# A nanobody against the sigma-G-dependent sporulation-specific SASP protein

The target was the sigma-G-dependent sporulation-specific SASP protein of Bacillus subtilis.

Target sequence: MDVTLGYLRESLSNHLENEVCQRICKKMLAKRYANEEEFVKDLDDNEMSFLNHVLEKEIKYAQNEQDQKRAKELNEVYELLL

Starting nanobody, numbered sequentially along the chain: EVQLVESGGGLVKPGGSLRLSCAASGFTFSEEIMFWFRQAPGKEREFVSAIWWDGGTTYADSVKGRFTISRDNAKNSLYLQMNSLRAEDTAVYYCVTLLEINNRVTLYWGQGTLVTVSS

All structures and binding outcomes described here were predicted by computation, and none was measured in an assay.

## L to A at position 107

The first swap shortened L107, in the binder's CDR3 loop, which rested against target Q22. Predicted binding was weaker, so the starting design remained the parent sequence, the best design so far and the base for the next variant. No reliable pose emerged, but alanine probably offered too little nonpolar surface to replace the leucine.

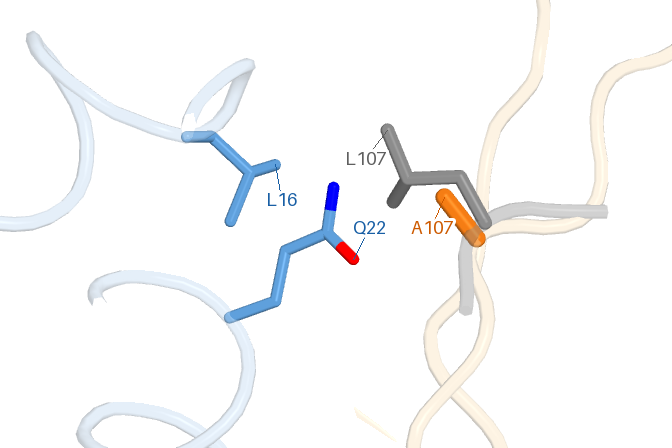
L to A at binder position 107, with the old side chain gray, the new one orange, and target L16 and Q22 blue. Here and below, any dashes link polar atoms that lie close in one sampled model; some don't hold up in repeat predictions, and the text doesn't count them.

## W to Q at position 52

In CDR2, the binder's W52 lay against target R9, M28 and L29. Swapping it for glutamine was predicted to diminish binding greatly, and the variant was dropped. Its placement on the target was uncertain. A tryptophan ring can cover both an arginine and nearby hydrophobic side chains, which a flexible, neutral amide presumably could not.

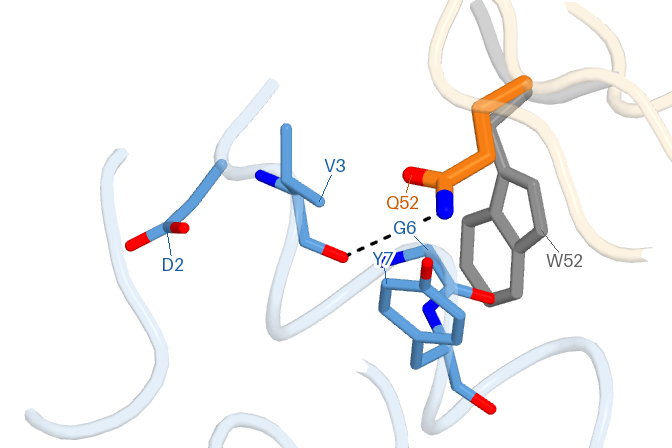
W to Q at position 52 near target D2, V3, G6 and Y7, with the old binder laid onto the new pose.

## L to Y at position 107

This variant put tyrosine in place of the CDR3 leucine that touched target Q22. Predicted binding was much weaker, and leucine stayed. The new contacts could not be trusted, though a rigid ring with a polar tip may have fitted poorly where the smaller, branched side chain had sat.

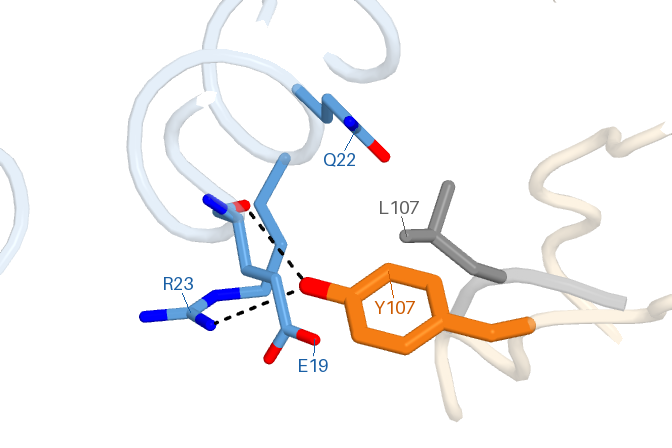
L to Y at position 107 near target E19, Q22 and R23, with the old binder overlaid on the new pose.

## D to I at position 54

The binder's D54, in CDR2, formed a salt bridge with target R9 and was swapped for isoleucine. The swap was predicted to diminish binding sharply and was not kept. No dependable pose was found. Isoleucine carries no charge, so the likely cost was leaving the target's arginine without an acidic partner.

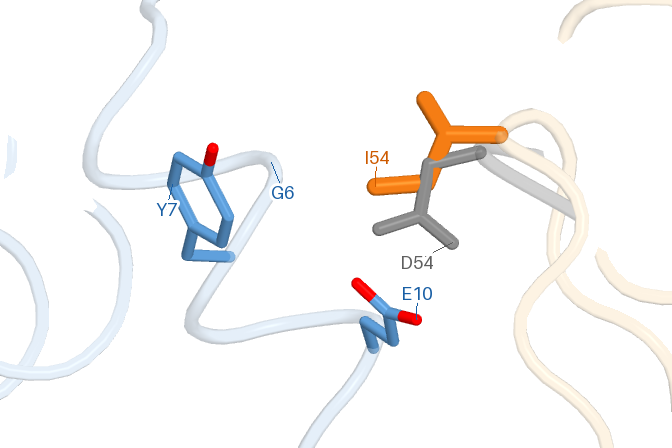
D to I at position 54 near target G6, Y7 and E10, with the old binder superimposed on the new pose.

## E to D at position 100 and L to A at position 107

Two CDR3 residues changed together: E100, which only grazed target K26, and L107, which leaned on target Q22. Predicted binding was essentially unchanged, and the parent sequence stood.

The binder adopted a different pose, with D100 still grazing target K26 and A107 just reaching target L16. Since the alanine alone had weakened predicted binding, D100 apparently offset that loss, perhaps through the altered pose. These faint contacts did not explain how.

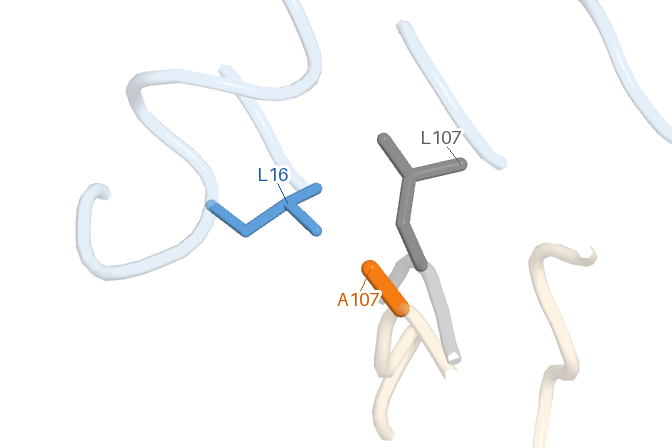
L to A at position 107 beside target L16, with the old binder laid onto the new pose.

## W to D at position 52

Aspartate replaced the CDR2 tryptophan that covered target R9, M28 and L29. Predicted binding was weaker, and the swap was discarded. The pose was uncertain, but the loss was smaller than with glutamine. A negative charge near target R9 may have recovered part of what the ring had supplied.

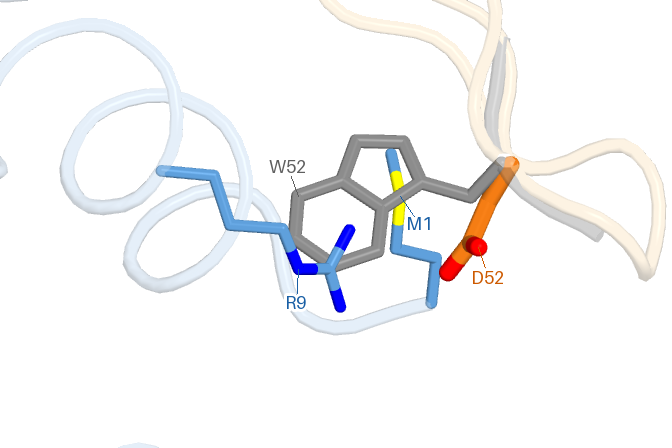
W to D at position 52 near target M1 and R9, with the old binder overlaid on the new pose.

## D to Q at position 54

Here the binder's D54, the salt-bridge partner of target R9, became glutamine. This variant had far weaker predicted binding and was set aside. It could not be placed reliably. With polar glutamine and nonpolar isoleucine both faring badly, the missing negative charge was the simplest explanation.

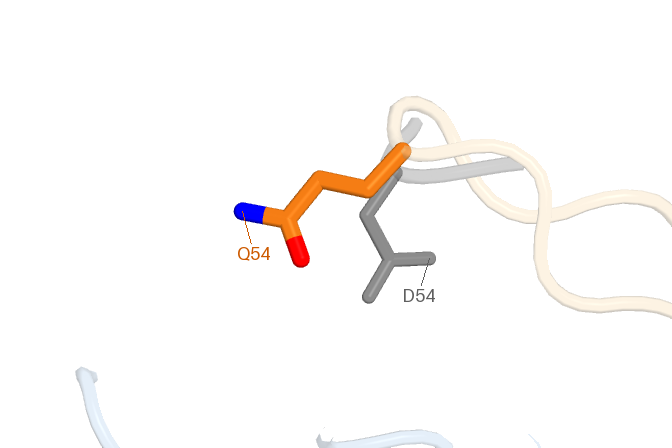
D to Q at position 54, with the old binder laid onto the new pose and no target residue close enough to draw.

## V to W at position 105

V105 of the binder's CDR3 nestled against Q22, R23 and K26 on a target helix. Swapping it for tryptophan was predicted to diminish binding severely, so valine stayed. No trustworthy pose emerged. The large ring probably could not fit among the long target side chains that accommodated a compact valine.

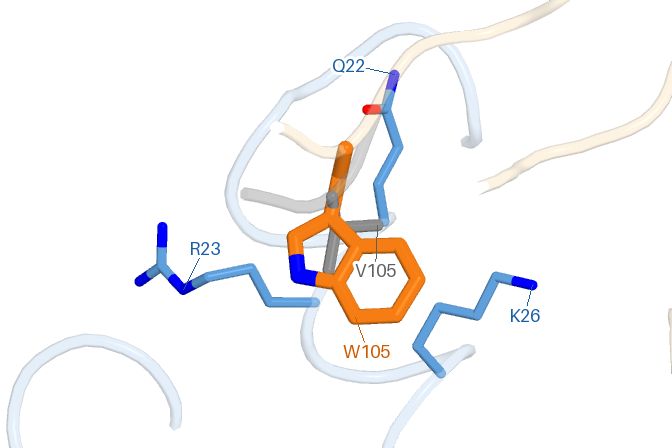
V to W at position 105 beside target Q22, R23 and K26.

## W to Y at position 52

This swap exchanged one aromatic residue for another where the binder's CDR2 met target R9, M28 and L29. Predicted binding was weaker, and the parent sequence was retained. Tyrosine's contacts were uncertain. It cost less than glutamine had, which suggested that its smaller ring preserved some of tryptophan's packing.

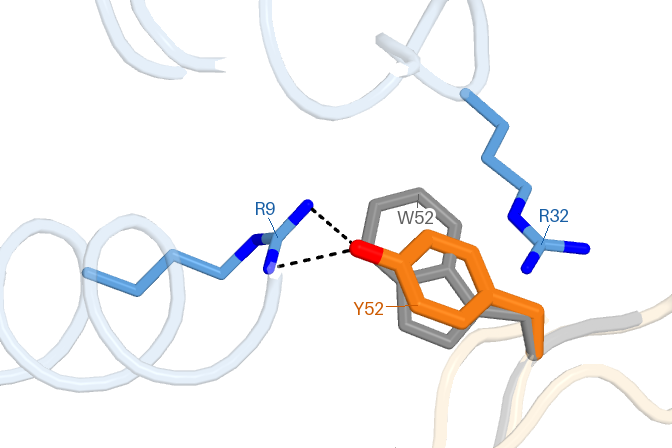
W to Y at position 52 near target R9 and R32, with the old binder superimposed on the new pose.

## W to E at position 52 and G to W at position 56

Both swaps lay in CDR2, where W52 contacted target R9, M28 and L29, and G56 only brushed R9. Predicted binding stayed about level, and neither swap was carried forward.

The new E52 lay against target R9 and formed a salt bridge with it, while W56 packed against the same arginine. The binder's D54 lost its bridge to R9, and its W53 left target L29 and R32. Elsewhere, binder R45 reached target E17, binder L98 reached target C25, and binder D61 formed a salt bridge with target R70. Target R9 thus still had an acid and an aromatic ring beside it, which may explain why the rearrangement was tolerated.

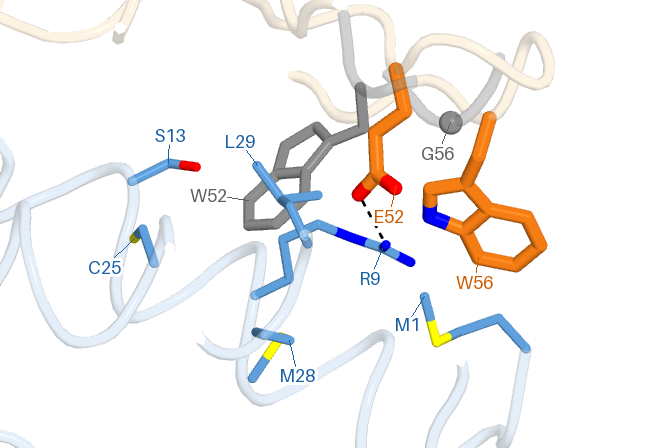
W to E at position 52 and G to W at position 56, with target residues including R9, M28 and L29.

## I to L at position 33 and V to H at position 105

This variant altered I33 in CDR1, which touched target L29, and V105 in CDR3, which touched target Q22, R23 and K26. Together the swaps were predicted to diminish binding greatly, and both were dropped. There was no reliable pose to inspect. Histidine may have crowded the target helix, as proposed for tryptophan at 105, but a cost from L33 could not be excluded.

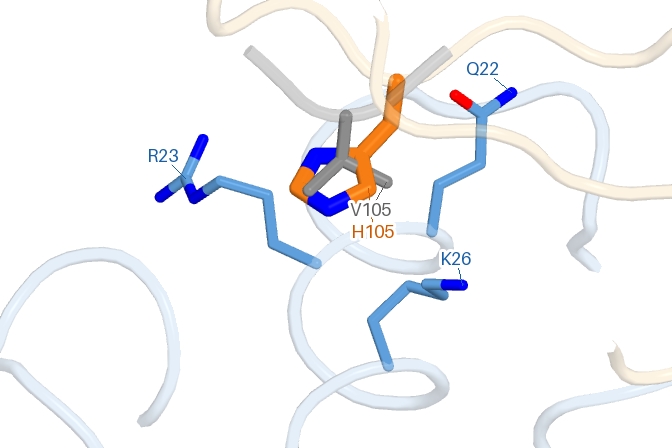
V to H at position 105 beside target Q22, R23 and K26.

## T to D at position 58

The binder's T58, in CDR2, sat against target E10 and hydrogen-bonded to target S13. With aspartate there, predicted binding was weaker, and the parent sequence stood. Although the pose was uncertain, repulsion between the new carboxylate and target E10 was a plausible cause.

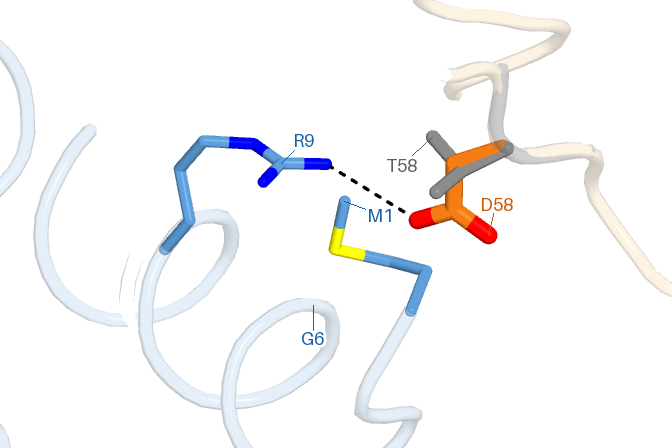
T to D at position 58 near target M1, G6 and R9, with the old binder overlaid on the new pose.

## W to T at position 53

Threonine replaced W53, a CDR2 residue that lay against target L29 and R32. The swap was predicted to boost binding greatly, and this variant became the parent sequence.

T53 kept the contact with target L29 but not with R32, and the binder's framework residue R45 gained a salt bridge with target E17. Removing the bulky ring may have let the whole nanobody settle more favorably. A large side chain can touch the target without being the best choice for its position.

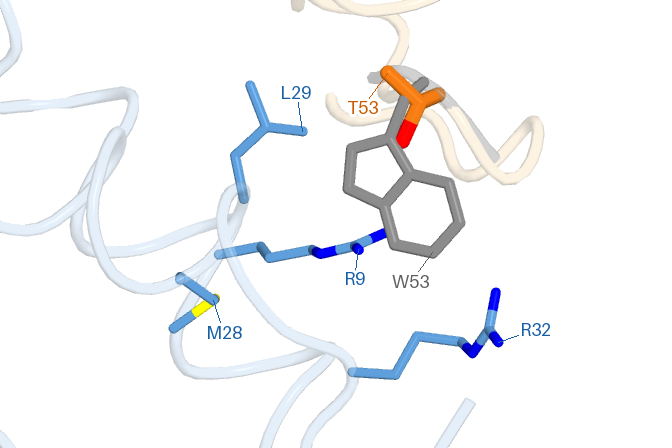
W to T at position 53 with target R9, M28, L29 and R32.

## I to A at position 33 and T to D at position 106

In the new parent sequence, I33 of CDR1 rested on target L29, and T106 of CDR3 scarcely reached target Q22. Swapping them for alanine and aspartate, respectively, made predicted binding stronger, and both swaps were carried forward.

A33 still touched target L29, and D106 remained peripheral. Binder L98 gained a contact with target C25, while binder W52, T53 and T58 lost contacts with target M28, L29 and R9, respectively. A smaller residue at 33 might have let CDR3 move closer, but this variant did not separate the two swaps.

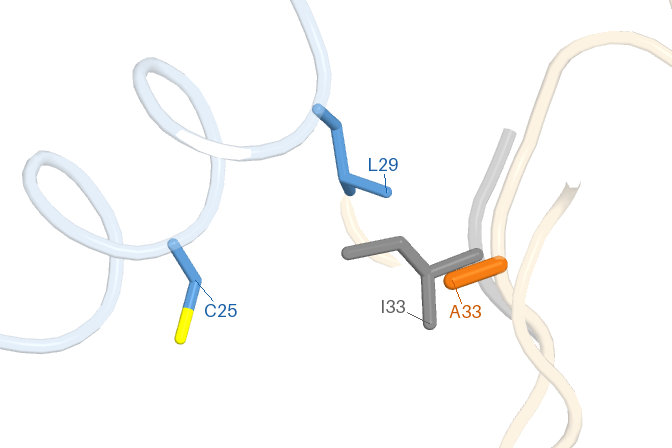
I to A at position 33 beside target C25 and L29.

## T to N at position 58

By this stage, the binder's T58 still lay against target E10 but no longer hydrogen-bonded to target S13. Asparagine at this CDR2 position was predicted to boost binding, and it joined the parent sequence.

N58 kept the E10 contact and restored the hydrogen bond to S13. Asparagine resembles aspartate in shape, yet aspartate had weakened predicted binding in an earlier parent sequence. The neutral amide probably reached the serine without repelling the neighboring glutamate.

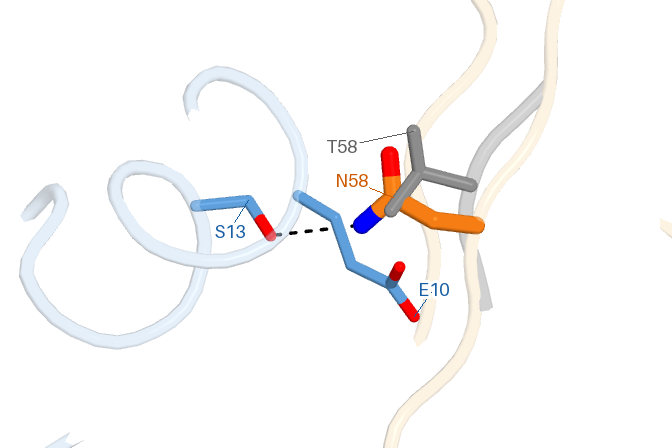
T to N at position 58 beside target E10 and S13.

## D to G at position 106

This swap removed the side chain of D106, the CDR3 residue that skimmed target Q22. Predicted binding hardly moved, and the parent sequence kept its aspartate. Glycine made the same marginal contact, while binder R45 lost its packing against target E17. The acidic side chain at 106 therefore seemed to contribute little.

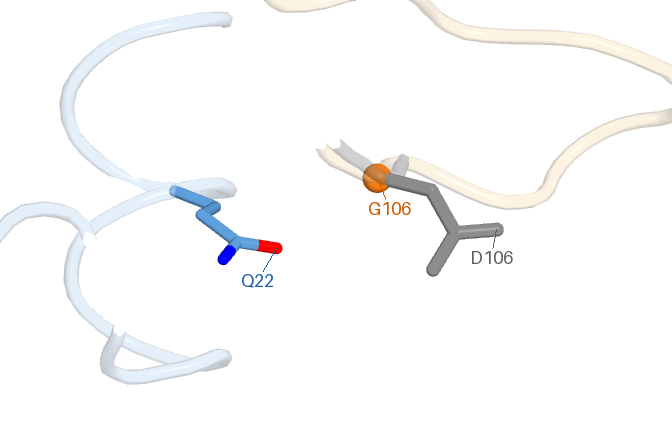
D to G at position 106 beside target Q22.

## A to I at position 33 and D to S at position 106

The binder's A33, against target L29, reverted to isoleucine, while its D106, at the fringe of target Q22, became serine. The pair was predicted to diminish binding and was not kept.

I33 touched target L29, and S106 stayed marginal. Binder W52 gained contacts with target C25 and M28, and binder T53 regained target L29. However, binder L98 lost target C25, and binder R45 no longer packed against target E17. Because position 106 had tolerated glycine, isoleucine was the likelier cause, though it was not tested alone. Its bulk may have favored CDR2 contacts at the expense of more useful ones.

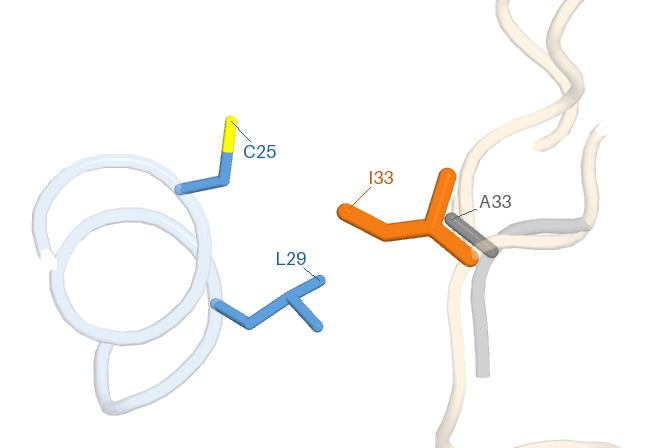
A to I at position 33 beside target C25 and L29.

## L to Y at position 98

L98, in the binder's CDR3, fitted against target Q22, C25 and K26 and made a backbone hydrogen bond with K26. With tyrosine in its place, predicted binding was far weaker, so leucine was retained. The variant had no dependable pose. The longer, rigid side chain probably crowded the target helix and may have disrupted the hydrogen bond too.

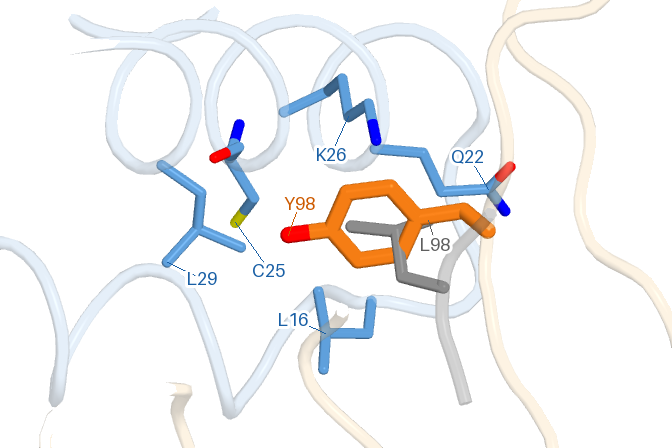
L to Y at position 98 among target L16, Q22, C25, K26 and L29.

## L to E at position 107

Glutamate replaced the binder's L107, which now lay against target L16, E17 and Q22. The swap was predicted to diminish binding sharply and was rejected. Its contacts could not be assigned with confidence, but a carboxylate would be expected to suit neither the target's nonpolar L16 nor its acidic E17.

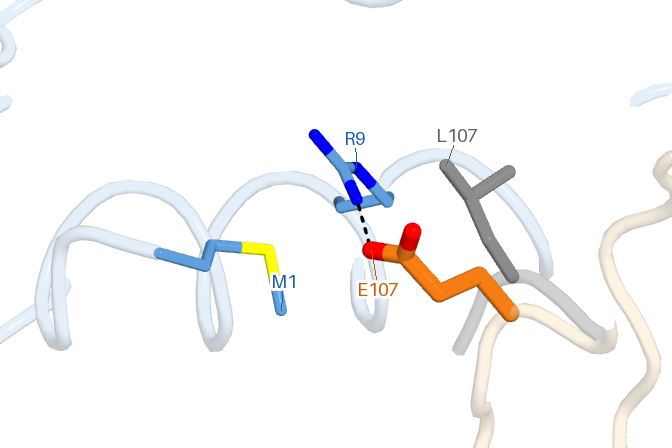
L to E at position 107 near target M1 and R9, with the old binder laid onto the new pose.

## The resulting design

The best design carried four swaps: I to A at position 33, W to T at position 53, T to N at position 58, and T to D at position 106. Its predicted binding was much stronger than that of the starting nanobody, and its interface was modelled with confidence.

Final sequence: EVQLVESGGGLVKPGGSLRLSCAASGFTFSEEAMFWFRQAPGKEREFVSAIWTDGGTNYADSVKGRFTISRDNAKNSLYLQMNSLRAEDTAVYYCVTLLEINNRVDLYWGQGTLVTVSS

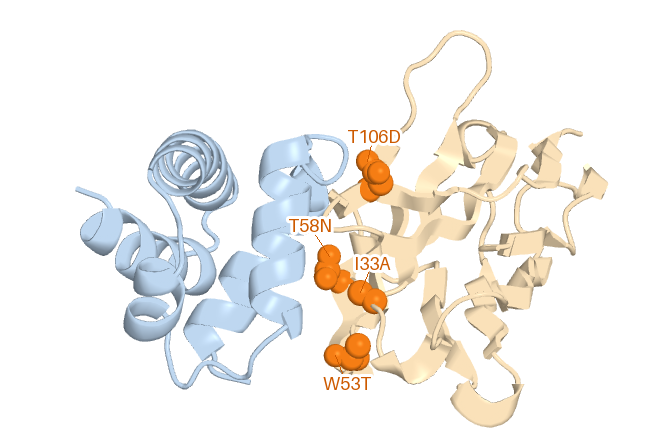
The whole final complex, with the target pale blue, the binder pale orange, and side chains that differ from the start as orange spheres.

## What the predictions favored against this target

Around target R9, the predictions favored an aromatic ring together with an acid, supplied by binder W52 and D54. Every single swap at either position weakened predicted binding, although E52 with W56 offered a comparable arrangement. Beside target E10 and S13, binder position 58 did best with a neutral hydrogen-bonding side chain, asparagine.

Along the target surface from L16 to K26, the predictions favored the binder's aliphatic L98, V105 and L107. Near target L29, they favored small binder residues: threonine at 53 and, less certainly, alanine at 33. Position 106 appeared permissive.

Other contacts in the final model were never tested by a swap. Binder E32, R45 and K64 formed salt bridges with target K26, E17 and E10, respectively, and binder D61 hydrogen-bonded to target Y61. The binder's aromatic F35, F37, F47 and W109 covered the patch formed by target S13, L16 and E17.

The predictions argued against aromatic rings at binder positions 98, 105 and 107, tryptophan at 53, negative charge at 58 or 107, and any swap that left target R9 without an acidic partner.